# Fitting a nanobody to a clam lysozyme

The starting design is a 118-residue nanobody with no reliably predicted way of sitting on its target, the invertebrate-type lysozyme of Ruditapes philippinarum. Every structure and binding change here comes from a model's prediction of the interface, not from measurement.

Target sequence: FAPGMVSQKCLLCMCKLESGGCKPIGCRMDVGSLSCGYFQIKQPYWIDCGKPGKDWKSCSNDINCSSKCVQQYMKRYATHYRCPLNCEGFAREHNGGPNGCHSSRTLKYWELLQKIPGCKGVKFS

Starting nanobody: EVQLVESGGGVVQPGGSLRLSCAASGFTISDYAMYWYRQAAGIERELIATINIYGIKWYVDSVKGRFTISRDNSENTMYLQMNSLRAEDTGLYYCARAAGDRGNFEYWGQGTLVTVSS

Modelled complex:
């Protein structure tokens, strides 16, 4: 994965949760709009992370481009919303979008992430 | 409670103009990236304009140069100025603040209908 504020282990756990084993699964309809690739990135998220790569869908299905997008998104929005700078803060921000790290609505996502084999202690990475 | 209420839609002739409003409550509009989507019958919802927390704007190519996104922080309201309207712009227009499951409908209003017909 691309380097940045989010640890490699945290990115792996997020990737496994989002794409069912960290796979380039293409695009799937998720609540009225498409989520794509390894990290199930929506188009507004890709725009907000600085539009890396050729386009949203190709970037989302490339492990290095999509993880770079996650890193850039967290540098901008996790800092802005004063998220805890740990895997919980980053994962909840990824799931919930802007200010998702403080929303009770992302707690279930975090619970599910920790149930992935090898991910229980990932908060501290 | 977060709410978004769209208004300003209506029937307009081709070449006409409309200004859509998105009144926000339960949060400060300048703290979030804000979006306009539209949906025509039988078509997936299309992201058409964004404004991020730094005020950087983005438009889909089909509306670039004709539509302008803006916000008024004193009124906690986002706007979409639509000029040079075409029949293909007909649809239900939604403002959105992406949150919970990355853009779920819980932070979308009911939408405002724009009909462009001769």

Residues are numbered sequentially along each chain, not by an antibody scheme. Each design is built on, and compared with, the best so far, called the reference.

## The binding loops: CDR1, CDR2 and CDR3

What happens with I to T at position 53 in CDR2 and E to Y at position 106 in CDR3?

Result: Predicted binding is probably weaker. Neither version settles into a trustworthy pose, so contacts cannot say why.

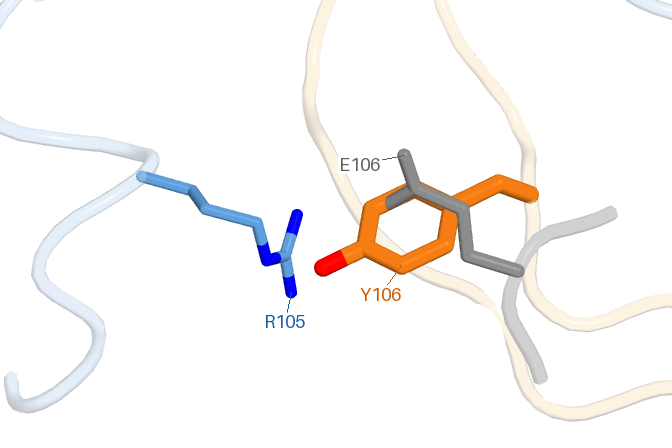
E to Y at position 106, with the old side chain gray, the new one orange and target R105 blue. These views use one predicted model apiece and draw its polar contacts as dashes; the description keeps to bonds found in a majority of the models.

Does R to Y at position 102 help, trading a positive charge in CDR3 for an aromatic ring?

Result: It is predicted to weaken binding, though with some doubt. The nanobody's placement stays unresolved.

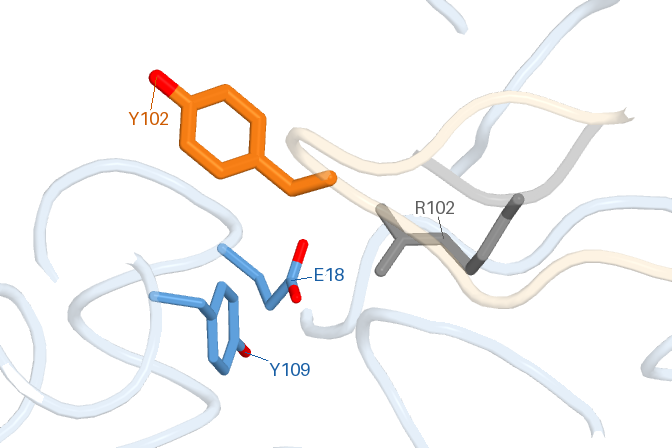
R to Y at position 102 with target E18 and Y109, the old binder overlaid on the new pose.

What about Y to I at position 32 in CDR1, with A to Q at 99, G to D at 100 and R to Q at 102 in CDR3?

Result: Together they are predicted to weaken binding. CDR3 becomes more negative and loses a flexible glycine, but no dependable structure points to a cause.

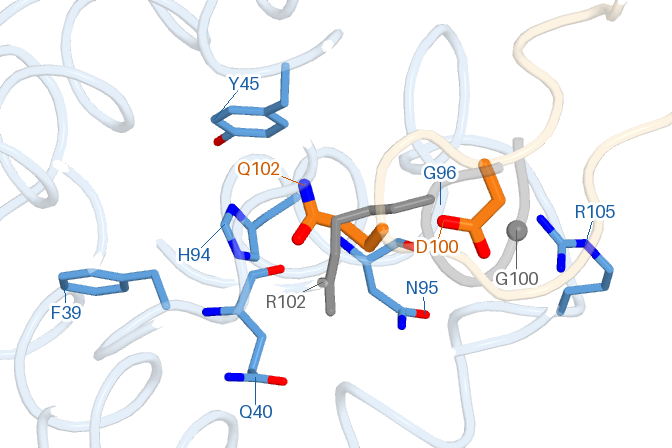
R to Q at position 102 and G to D at 100, with target residues including Q40, H94 and N95.

Suppose CDR3 takes two leucines, R to L at position 102 and F to L at 105?

Result: Predicted binding hardly moves, and the pose remains uncertain.

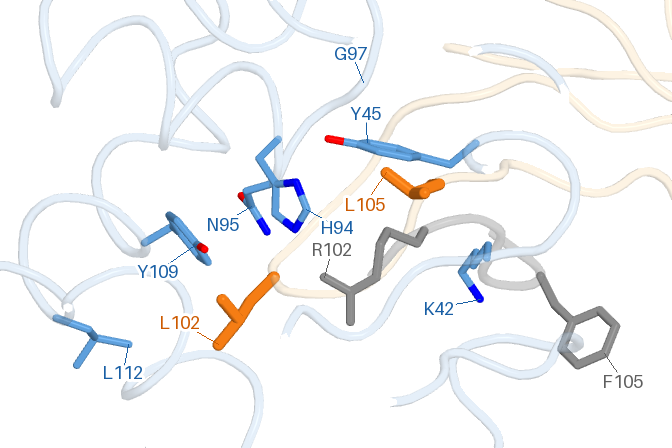
Leucine substitutions at 102 and 105 with target K42, H94 and Y109 among others, the old binder overlaid on the new pose.

How does W to Y at position 58 in CDR2 fare alongside A to S at 98, D to G at 101 and E to L at 106 in CDR3?

Result: The combination is predicted to weaken binding. It removes two negative charges without producing a clear way of docking.

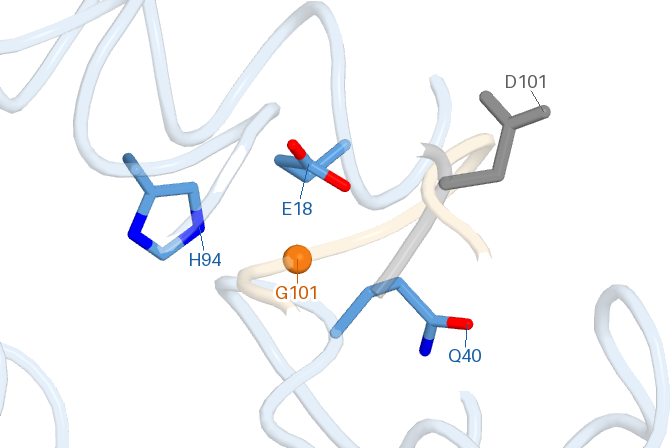
D to G at position 101 with target E18, Q40 and H94, the old binder overlaid on the new pose.

What if CDR1 and CDR2 become more hydrophobic, through D to F at position 31 and N to I at 52?

Result: Binding is predicted to stay much the same, again with no firm contacts to interpret.

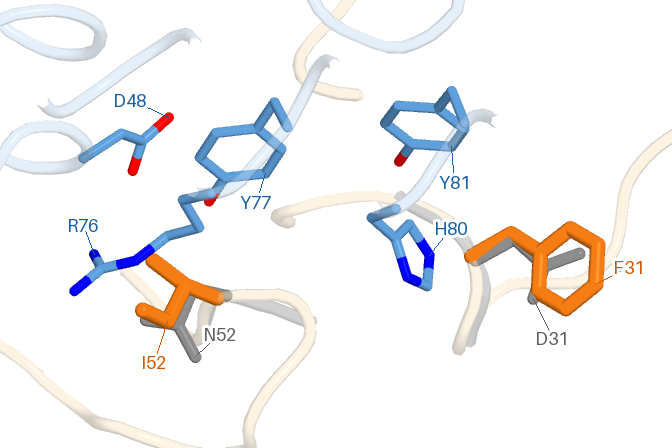
N to I at position 52 and D to F at 31, with target D48, R76, Y77, H80 and Y81.

And R to L at position 102 on its own?

Result: No real change in binding is predicted. With the pose still undefined, the starting design remains the reference.

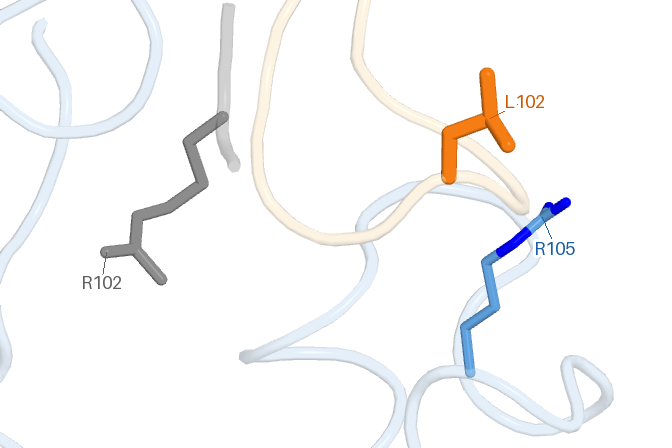
R to L at position 102 with target R105, the old binder overlaid on the new pose.

What does D to S at position 101 do, replacing a CDR3 carboxylate with a hydroxyl?

Result: It is predicted to strengthen binding greatly, and this design becomes the reference. A well-defined pose appears, in which binder S101 hydrogen-bonds to target E18 and N95, rests against H94, and pairs its backbone with those of H94 and N95. Aspartate would plausibly be repelled by target E18, whereas serine can donate a hydrogen bond to it. The earlier glycine also removed the charge, but offered no hydroxyl and came with other substitutions.

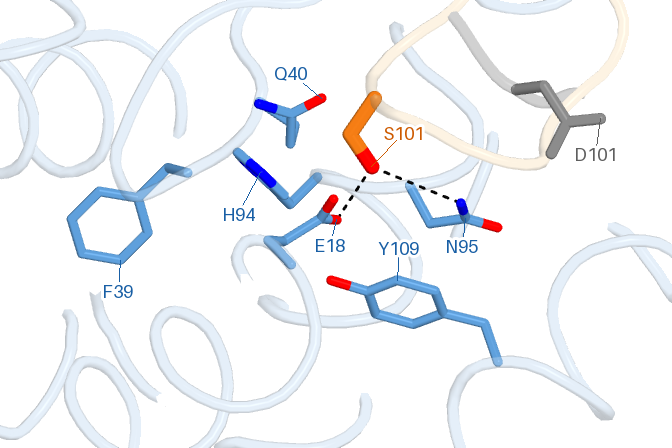
D to S at position 101 with target residues including E18, H94 and N95, the old binder overlaid on the new pose.

## CDR2 at the target helix, and CDR3 alongside

What follows from I to W at position 53, a larger hydrophobic side chain in CDR2?

Result: Tryptophan is predicted to weaken binding sharply. Binder I53 nestles against target Y77, H80 and Y81, and with tryptophan the whole pose becomes unreliable. The double ring is probably too bulky for this aromatic patch.

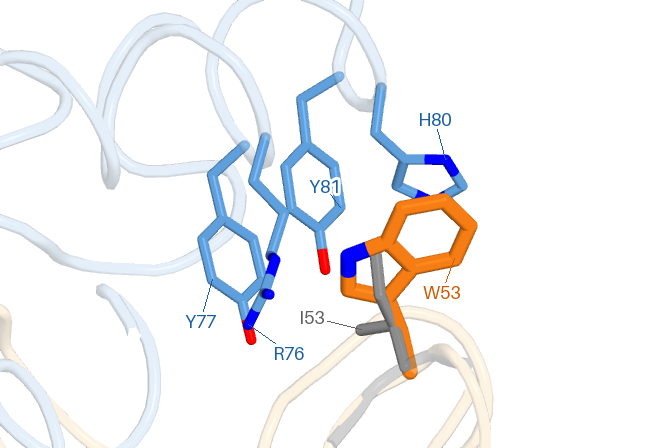
I to W at position 53 with target R76, Y77, H80 and Y81.

What of I to P at position 53 and Y to E at 54, combined with R to K at 102 and N to G at 104?

Result: Predicted binding is about level, so the reference stands. Binder P53 keeps only target Y77, E54 just grazes target R76, and G104 gives up hydrogen bonds to target N95 and R105. Binder K102 sits near a like charge, target R28. New backbone hydrogen bonds, from K102 to target Q40 and from binder G100 to target K42, may offset these costs.

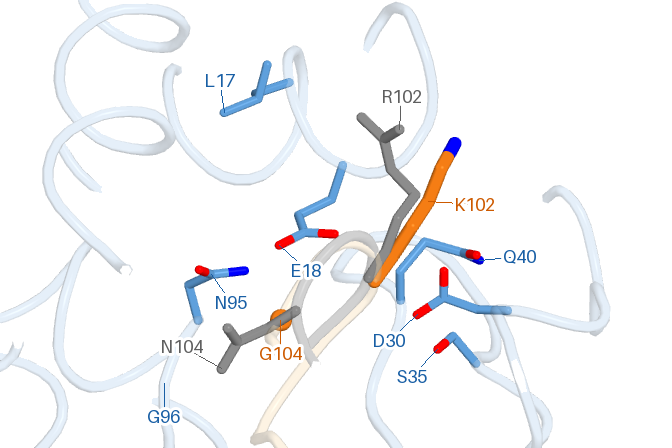
R to K at position 102 and N to G at 104, with target residues including D30, Q40 and N95.

## Along CDR3 and across the loops

Does F to M at position 105 matter?

Result: Methionine is predicted to weaken binding. Both side chains lie against target V31, so the contacts leave the loss unexplained.

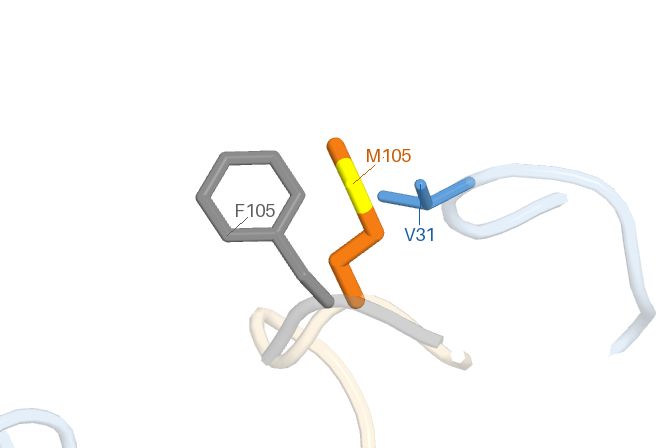
F to M at position 105 with target V31.

What happens when CDR3 gains a side chain through G to Q at position 100?

Result: Weaker binding is predicted. Binder Q100 reaches target Y45, Y73 and G97, but its backbone partner switches from target N95 to K42. Next door, binder S101 still hydrogen-bonds to target H94 and N95, yet no longer backbone to backbone. The added contacts seem not to repay disturbing that pairing.

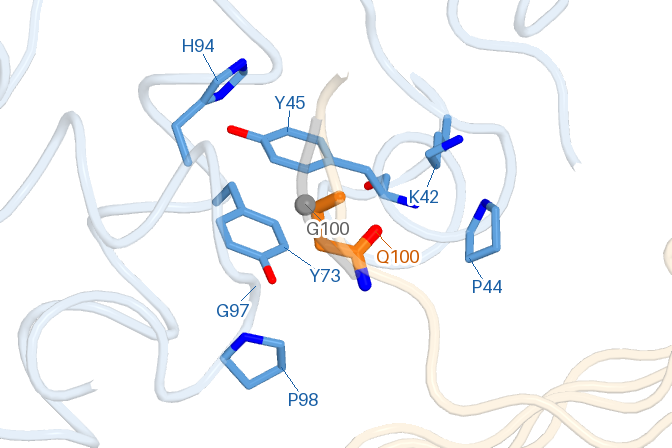
G to Q at position 100 with target residues including K42, Y45, Y73 and G97.

How about Y to F at position 54 in CDR2, together with F to E at 105?

Result: The pair is predicted to strengthen binding and is carried forward. Binder F54 keeps target R76 and adds Y77. Position 105 leaves target V31 to lie against G96, hydrogen-bond to S103 and form a salt bridge with R105. Binder R102 also shifts, losing its packing against target D30 and Q40 and meeting Y109. The new charge pair is an appealing explanation, but neither substitution is tested alone.

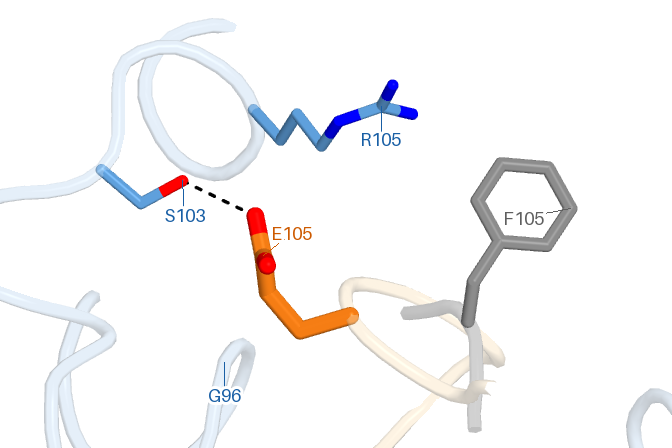
F to E at position 105 with target G96, S103 and R105, the old binder overlaid on the new pose.

What does R to Y at position 102 do in this setting?

Result: It is predicted to weaken binding. The arginine touches target E18 and Y109 and hydrogen-bonds to the L17 backbone, while tyrosine makes only a backbone bond with target N95. Binder N104 also loses its hydrogen bond to N95. The ring apparently finds nowhere useful to rest.

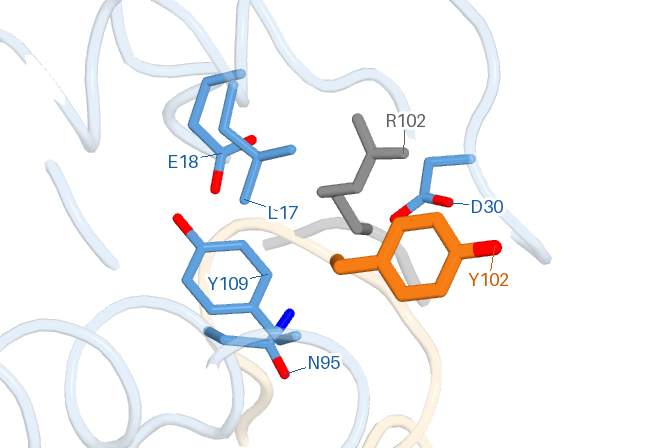
R to Y at position 102 with target L17, E18, D30, N95 and Y109.

And if R to Y at position 102 comes with A to S at 33 in CDR1, A to I at 98 and N to G at 104?

Result: This set is predicted to strengthen binding, giving a new reference. Binder Y102 now lies against target R28, D30, S35 and Q40, its backbone bonding to S35, Q40 and N95. Binder S33 hydrogen-bonds to target D48, and position 98 moves from target P98 to K42.

Binder G104 makes little contact itself, but may let the loop reseat: both designs containing it gain backbone bonds to target Q40 and K42. Still, no single substitution can take the credit.

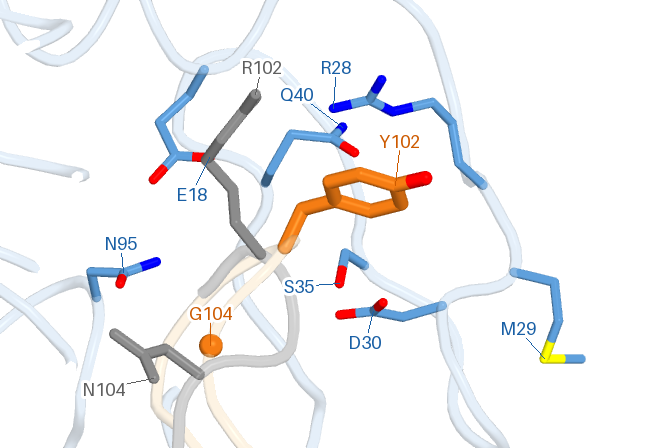
R to Y at position 102 and N to G at 104, with target residues including R28, D30, S35 and Q40.

## The edge of CDR2 and the base of CDR3

What comes of I to E at position 56, putting a negative charge in CDR2?

Result: Glutamate is predicted to strengthen binding and joins the reference. The isoleucine has no consistent partner, whereas binder E56 forms a salt bridge with target R76. That gain appears to outweigh a lost hydrogen bond between binder N52 and target D48.

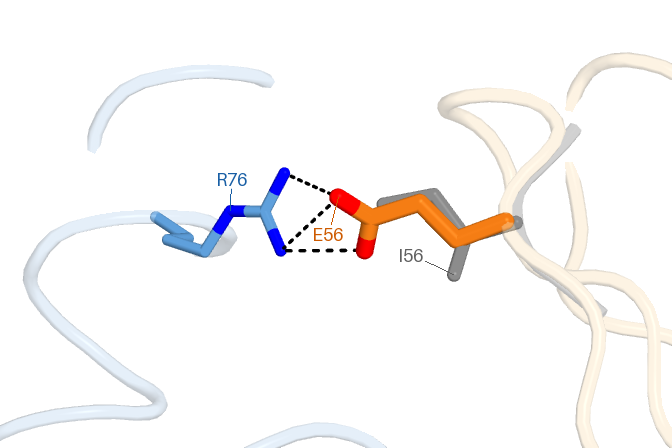
I to E at position 56 with target R76.

How does the base of CDR3 respond to a polar side chain, I to Q at position 98?

Result: Predicted binding is essentially unchanged, and isoleucine stays. Glutamine exchanges packing against target K42 for a hydrogen bond to target S33. Contacts elsewhere may balance too: binder Y107 gains a bond to target R105, for example, while binder W58 loses target K51.

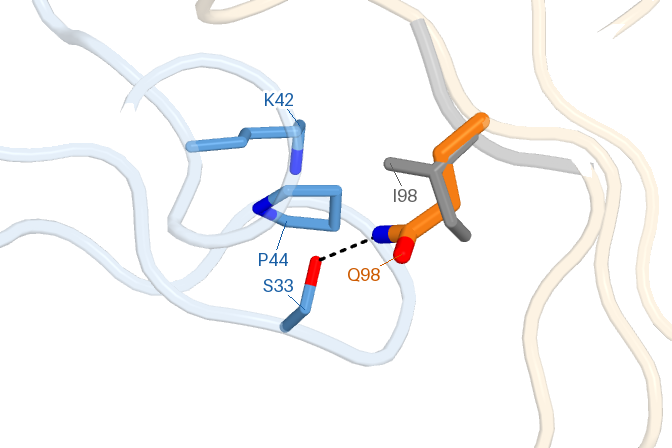
I to Q at position 98 with target S33, K42 and P44.

## The whole interface

The best design carries S33, F54, E56, I98, S101, Y102, G104 and E105 as its substitutions. It has a confidently modelled interface and is predicted to bind far more strongly than the start.

Final nanobody: EVQLVESGGGVVQPGGSLRLSCAASGFTISDYSMYWYRQAAGIERELIATINIFGEKWYVDSVKGRFTISRDNSENTMYLQMNSLRAEDTGLYYCARIAGSYGGEEYWGQGTLVTVSS

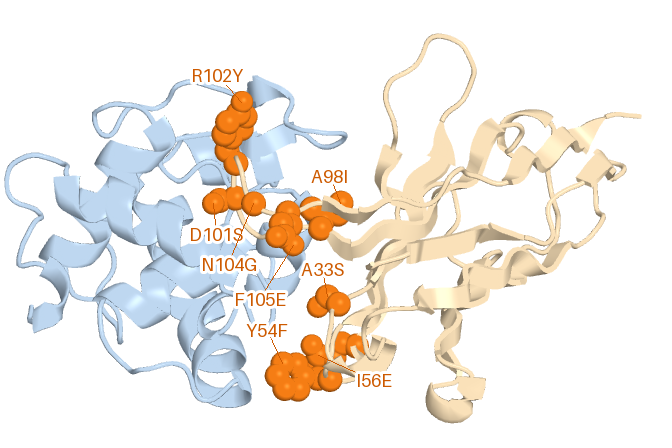
The final complex, with the target pale blue, the binder pale orange and side chains that differ from the start as orange spheres.

Above all, the predictions favor serine at binder position 101, small and able to hydrogen-bond to target E18 and N95. Around it, they favor glycine at 100 and a CDR3 backbone that pairs with target Q40, K42, H94 and N95. Tyrosine at 102 is favored only in company with binder S33, I98 and G104.

On the target's Y77, H80 and Y81 patch, they favor a medium-sized hydrophobic residue, isoleucine, at binder position 53. Acidic side chains suit the target's arginines: binder E56 meets R76, and binder E105, favored together with F54, meets R105.

The predictions argue against aspartate at binder position 101, a bulky tryptophan at 53, glutamine at 100, methionine at 105, and tyrosine at 102 as a lone substitution.